# Side-chain swaps in a minibinder against an IS200/IS605 family transposase

The target is a bacterial IS200/IS605 family transposase, or possibly one domain of it.

Target sequence: MHSFTGCLVHCVWSTKNRETCLSPDLRERLWPYLGGIAKRNQMKTLAIGGASDHVHILLSLPATSSVAKAMQLLKGNSSKWIREIFPTMHSFGWQALAQNKESLICRVRQLYGGT

Starting binder sequence: QTRLEREHGVRIEELREDGDNLIVKLTRRNGRRRIVRIPGFRALVRRVAAALADDDDDDDDDEVADAAFAIAADFAVFNALEVIREDDERRRRQ

Modelled complex:
Amino acid sequence: MHSFTGCLVHCVWSTKNRETCLSPDLRERLWPYLGGIAKRNQMKTLAIGGASDHVHILLSLPATSSVAKAMQLLKGNSSKWIREIFPTMHSFGWQALAQNKESLICRVRQLYGGT
Amino acid sequence: QTRLEREHGVRIEELREDGDNLIVKLTRRNGRRRIVRIPGFRALVRRVAAALADDDDDDDDDEVADAAFAIAADFAVFNALEVIREDDERRRRQ
């Protein structure tokens, strides 16, 4: 039997320069959009939250996916969507990964012999 | 003292389930007490528990439930503290 061993990660990322541009109305549309990106890529968004300057997500990743790829997909597609859909945000961007502190909680369940 | 408590200048005094919600009692650095009610917490715990369970093999239901609670609580507390921070910053700008 192929046992699925997933990873639960708590990812946090911010807007470029921590700009407080994520209005409540934008977030109401952004959260479902992020969920759609995840679903199309065999990931589950267990929870999404945030404020005007950041997003955090509790994400379930299959064993075949990496956190780096997940972040690329979520941040890249959502920034493009924001720039295209919201006229006043044509220059929007997320902060580059190397400039952020990110919290990762990785939980892997292993069967016998895992130490 | 957790990383979240240090970063946000709070001390978490109590985490308690109340129906579907998580009740977070905390004390801020200025000594003020805050009580935050986080809706939808039980549903989050269930989603996390489902994600932790892989198949019908020998799962320890208590271990999964404890882990799911801890993971869900960590996320929920993070969110609550960020809401408080945003409210504080809004007041400062006004």

All structures and binding changes described here are computational predictions, not experimental observations.

(1) The first step makes the swap D59E in a binder loop, where D59 forms a salt bridge with target R109. Predicted binding is essentially unchanged, and the starting design is retained. Glutamate makes the same bridge, suggesting that the loop accommodates either length of acidic side chain.

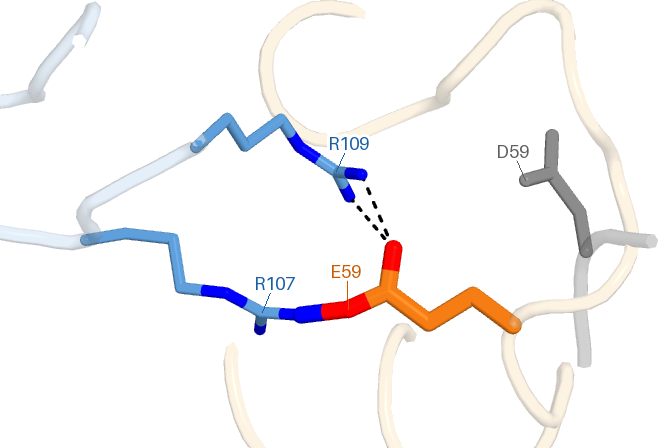
D59E near target R107 and R109, with the old side chain in gray, the new one in orange and target residues in blue. In every panel, a dashed line is a polar contact in that particular model; a bond that most other predictions lack is treated as absent in the text.

(2) D54T alters a loop residue with no persistent target contact, and F75S replaces a helix 3 ring lying against target H10, A47, I48, H56, I57 and L58. The pair is predicted to bind far worse and is dropped. No reliable bound arrangement emerges. Serine probably cannot cover this largely nonpolar strand surface, although the swaps are not separated.

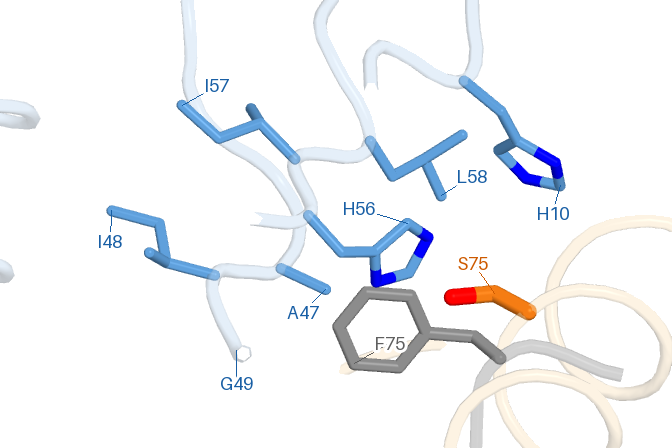
F75S with target H10, A47, I48, H56, I57 and L58.

(3) V48L in helix 2 is combined with E86P in helix 3. V48 grazes target L8, L46 and L58, while E86 rests on target A51 and hydrogen-bonds to S52. The design ranks far lower and is discarded. It cannot be placed on the target with confidence; proline may disrupt the helix, leucine may crowd its neighbors, or both.

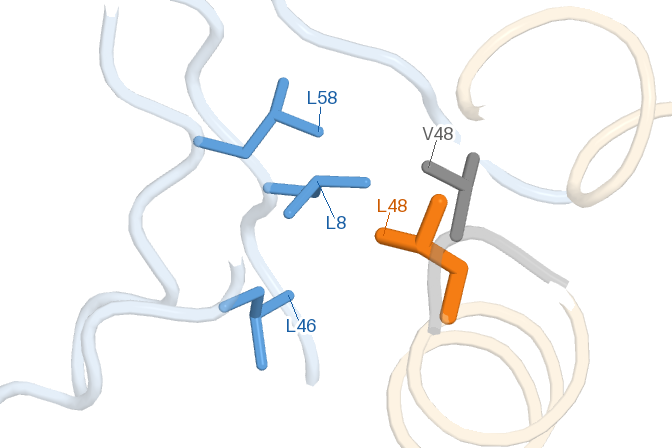
V48L beside target L8, L46 and L58.

(4) E82D shortens a helix 3 side chain that leans on target H54. The modelled interface improves, and this becomes the best design so far. The binder repositions, with D82 fitting against target G50 and hydrogen-bonding to H54. Binder N79 loses its packing with target H56, and binder E86 a hydrogen bond to target S52. The shorter acid seems to place its carboxylate well enough to outweigh those losses.

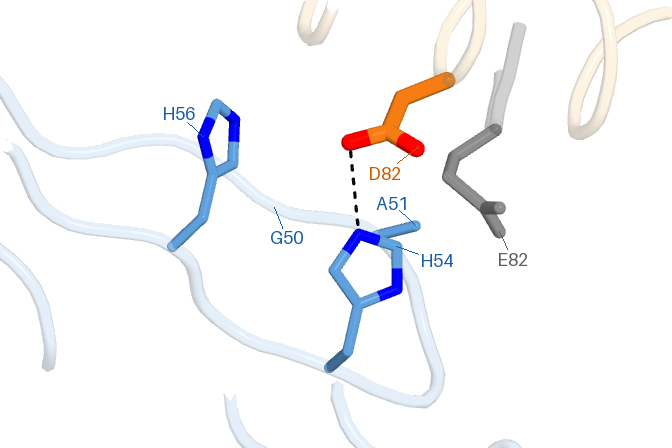
E82D among target G50, A51, H54 and H56.

(5) V64I enlarges a helix 3 residue that has no regular partner on the target. The ranking hardly moves, and the swap is not kept. Isoleucine makes no lasting contact either, which probably explains the result, although binder R85 gains a hydrogen bond to target H54.

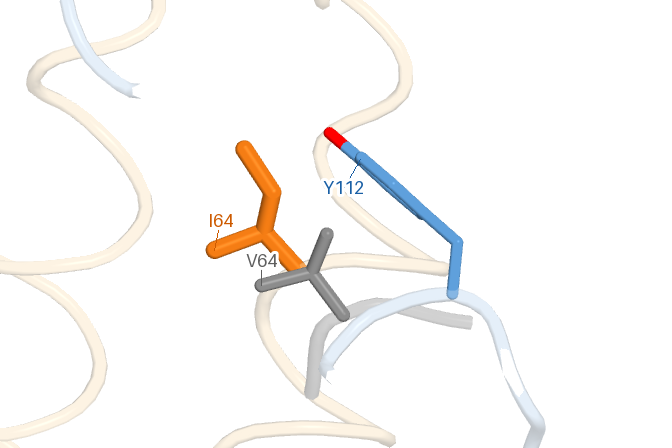
V64I shown with target Y112.

(6) This step pairs R47K with E86I. R47, in helix 2, lies against target L46 and hydrogen-bonds to its backbone. E86 now forms a salt bridge with target R27, besides contacting target A51 and the S52 backbone. The variant is expected to be a weaker binder and is set aside. Lysine only brushes target L46, and isoleucine keeps just the A51 packing. Lost polar contacts at either site could be responsible.

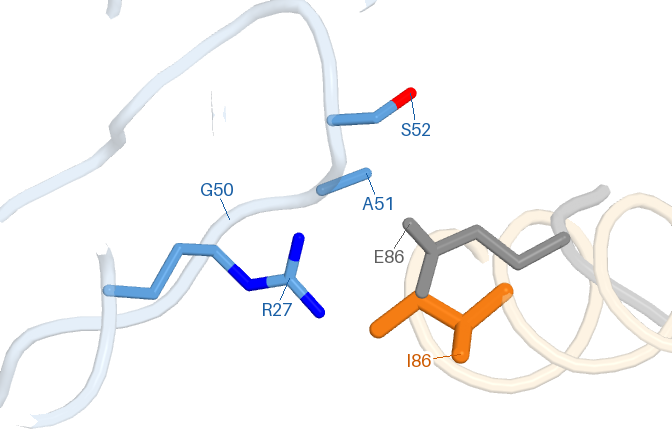
E86I with target R27, G50, A51 and S52.

(7) F75Q puts an amide in place of the ring covering the target strands around H10, H56 and L58. The modelled interface deteriorates sharply, so F75 stays. In a shifted pose, glutamine touches target A47 and hydrogen-bonds to H10 and H56. Binder D82 gains a bond to target H56, while binder D74 loses its bond to target H10. New hydrogen bonds apparently cannot replace broad nonpolar packing.

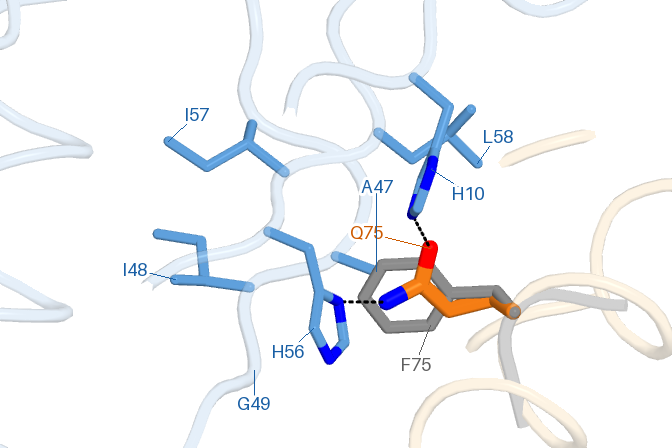
F75Q with target H10, A47, I48, H56, I57 and L58.

(8) E86K reverses the charge of the residue that engages target R27, A51 and S52. This is expected to hurt and is not adopted. Lysine holds none of those contacts, though binder F78 gains packing with target H54. A positive side chain is probably ill suited to a site beside an arginine.

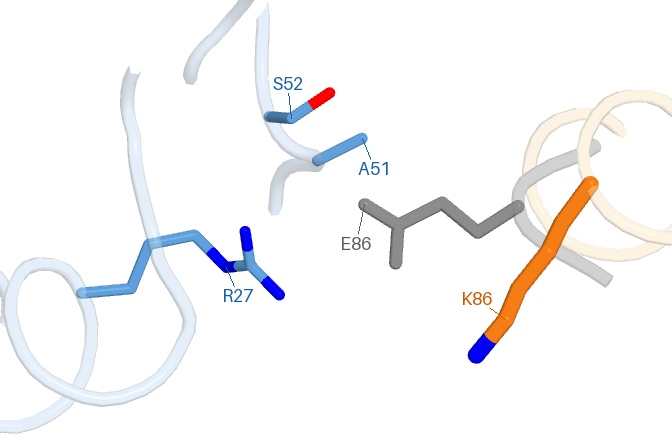
E86K near target R27, A51 and S52.

(9) D74E lengthens a helix 3 acid that hydrogen-bonds to target H10. The variant ranks about level with the best design so far, which stands. Glutamate only skims the histidine, suggesting that the hydrogen bond contributes little.

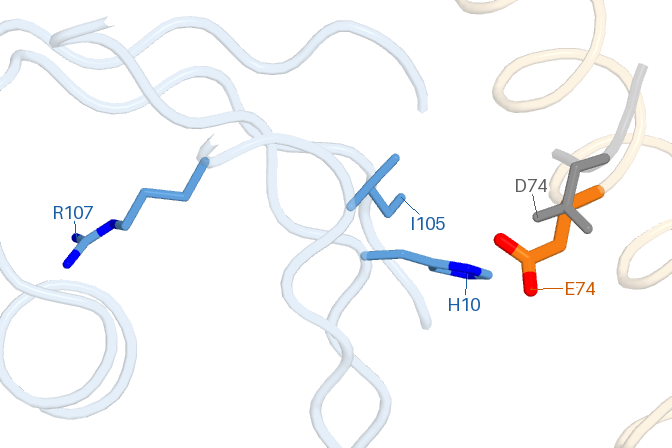
D74E with target H10, I105 and R107.

(10) D60E changes a loop residue without stable target contacts, and E63D a helix 3 residue that lightly touches target Y112. Predicted binding is much the same, and neither is retained. Neither new residue engages the target, while binder R85 picks up a hydrogen bond to target H54. Both positions appear peripheral.

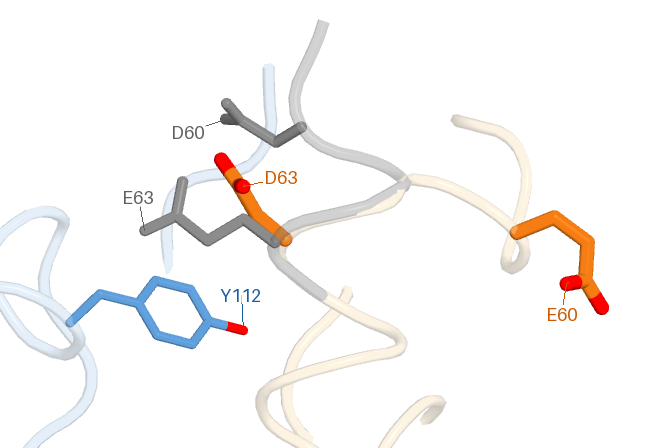
E63D and D60E with target Y112, the old binder superimposed on the new pose.

(11) D74E returns alongside F75A, altering both the hydrogen-bond partner of target H10 and the ring spanning the target strands. The design is predicted to bind far worse and is rejected. The binder moves: A75 scarcely reaches target H10 and H56, E74 grazes target H10 and I105, and D82 gains a bond to target H56. Since D74E alone is neutral, losing the ring is the likely cause.

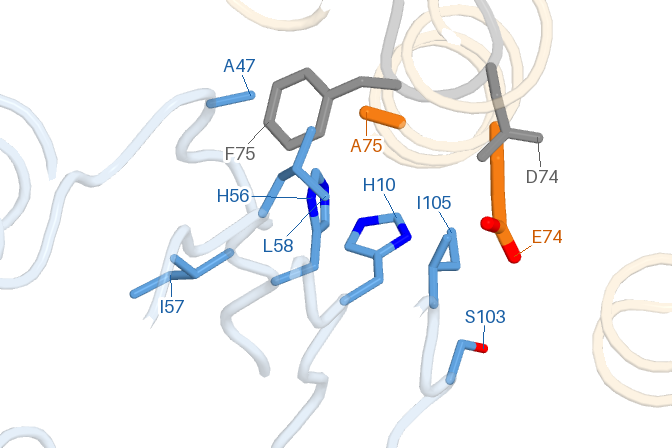
F75A and D74E with target H10, A47, H56, L58 and I105.

(12) D60P places proline at a loop position lacking steady contacts, while D82E restores the original residue where aspartate meets target G50 and H54. The pair ranks lower and is dropped. E82 lies against target H54 without the hydrogen bond, and binder E86 loses its bridge to target R27. This fits the preference for aspartate in step 4, though proline may contribute.

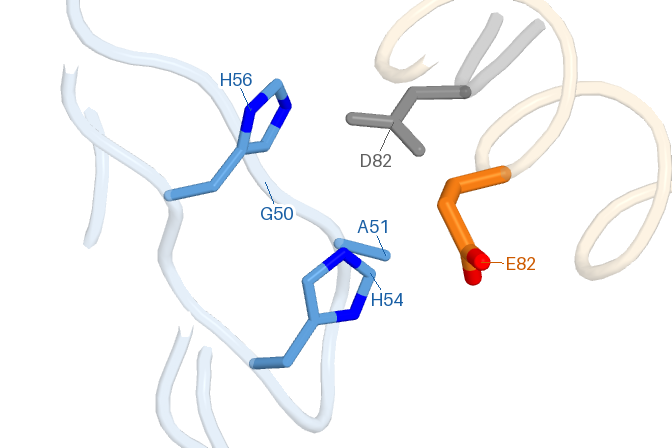
D82E among target G50, A51, H54 and H56.

(13) R47H and E86H replace the arginine that holds target L46 and the glutamate that meets target R27, A51 and S52. The modelled interface deteriorates, and neither swap is kept. The pose changes, leaving binder H47 in marginal contact with target L46 and binder H86 without a steady partner. Histidine probably lacks the reach or charge for these roles, but the individual costs are unresolved.

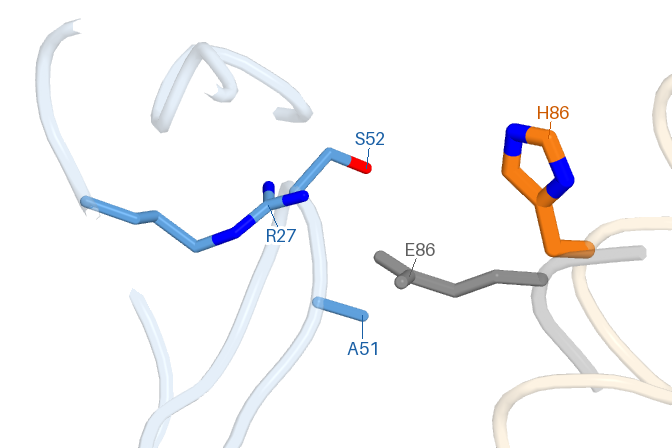
E86H near target R27, A51 and S52.

(14) D74Y and R85Y bring tyrosines into helix 3. D74 hydrogen-bonds to target H10, while R85 forms a salt bridge with target D53 but sits near the like-charged target R18. Predicted binding is about equal, so the best design so far is unchanged. With the binder shifted, Y74 contacts target H10 and I105, Y85 contacts target A51 and D53, and they hydrogen-bond to H10 and D53 respectively. Binder D82 also bonds to target H56. These gains may merely offset the lost salt bridge.

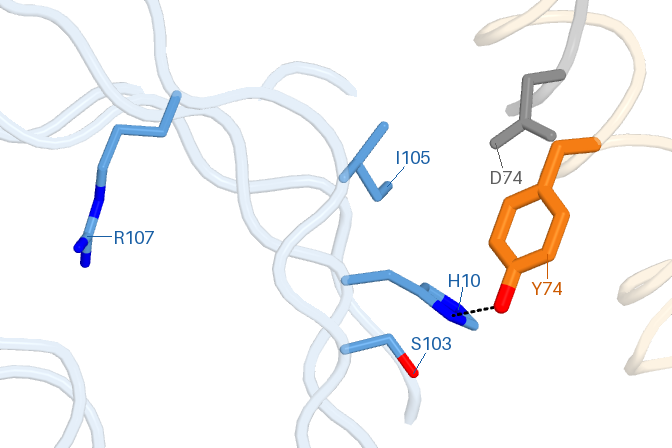
D74Y with target H10, S103, I105 and R107.

(15) D74N neutralizes the acid bonded to target H10, and F75I substitutes a branched aliphatic group for the ring on the target strands. The result is expected to be a weaker binder and is not carried forward. I75 retains packing only with target H10 and L58, and N74 brushes target H10 and L104. Binder D82 and E89 gain hydrogen bonds to target H56 and S52 respectively. Isoleucine plausibly preserves part of the nonpolar cover, making this loss milder than the others involving position 75.

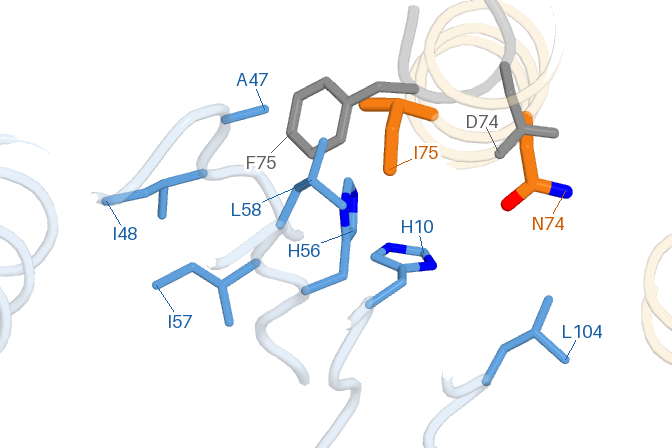
F75I and D74N with target H10, A47, H56, L58 and L104.

(16) F69W and D74P both fall in helix 3, where F69 has no consistent target contact and D74 hydrogen-bonds to target H10. The design ranks higher, and both swaps are kept. Neither new residue steadily touches the target, but binder F78 gains packing with target H54. A subtle adjustment of the helix is possible, yet the contacts do not clearly explain the gain, and neither swap can be credited alone.

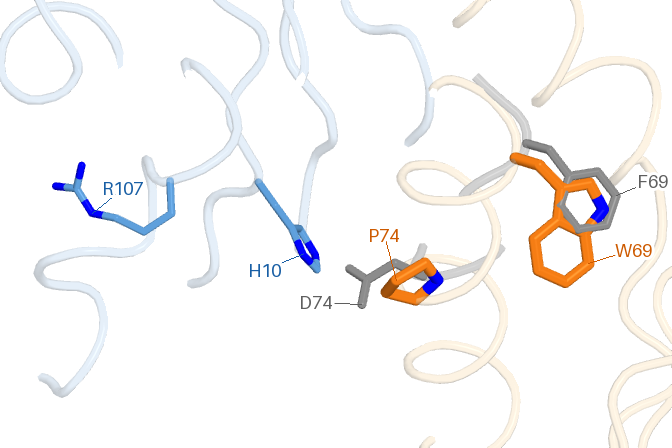
D74P and F69W with target H10 and R107.

The best design overall carries F69W, D74P and E82D. It is predicted to bind far better than the start, with a confidently modelled interface.

Final binder sequence: QTRLEREHGVRIEELREDGDNLIVKLTRRNGRRRIVRIPGFRALVRRVAAALADDDDDDDDDEVADAAWAIAAPFAVFNALDVIREDDERRRRQ

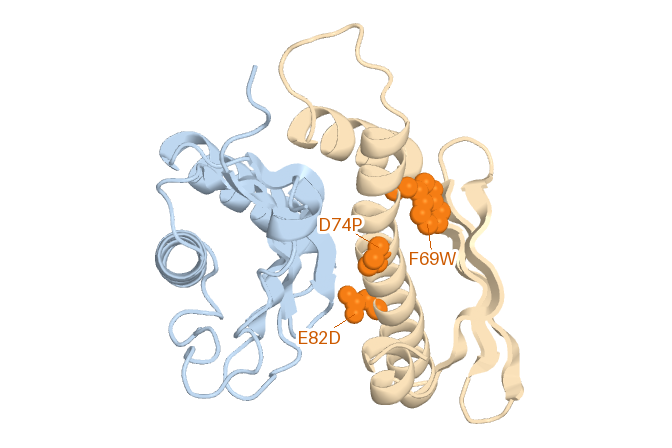
The final complex, with the target in pale blue, the binder in pale orange and side chains that differ from the start as orange spheres.

The predictions favor a binder that covers the target's strands with large nonpolar side chains. F75 is central, flanked by F78 on target H10, V12, H54 and H56, and by I71 on target L58. From helix 2, binder L44, A51 and L52 extend the packing, and R47 bonds to the target L46 backbone. Of these, only F75 is tested alone.

Further along helix 3, the predictions favor polar groups: a short acid at 82 to hydrogen-bond with target H54, and glutamate at 86 for target R27 and the S52 backbone. Binder N79 and R85 add contacts with target H56 and D53. Position 74 does not appear to need its hydrogen bond, and proline there is favored in combination with W69. Conservative swaps at 59, 60, 63 and 64 offer little. The changes to avoid, as modelled, are small or polar residues at 75, loss of the acid at 86 and a longer acid at 82.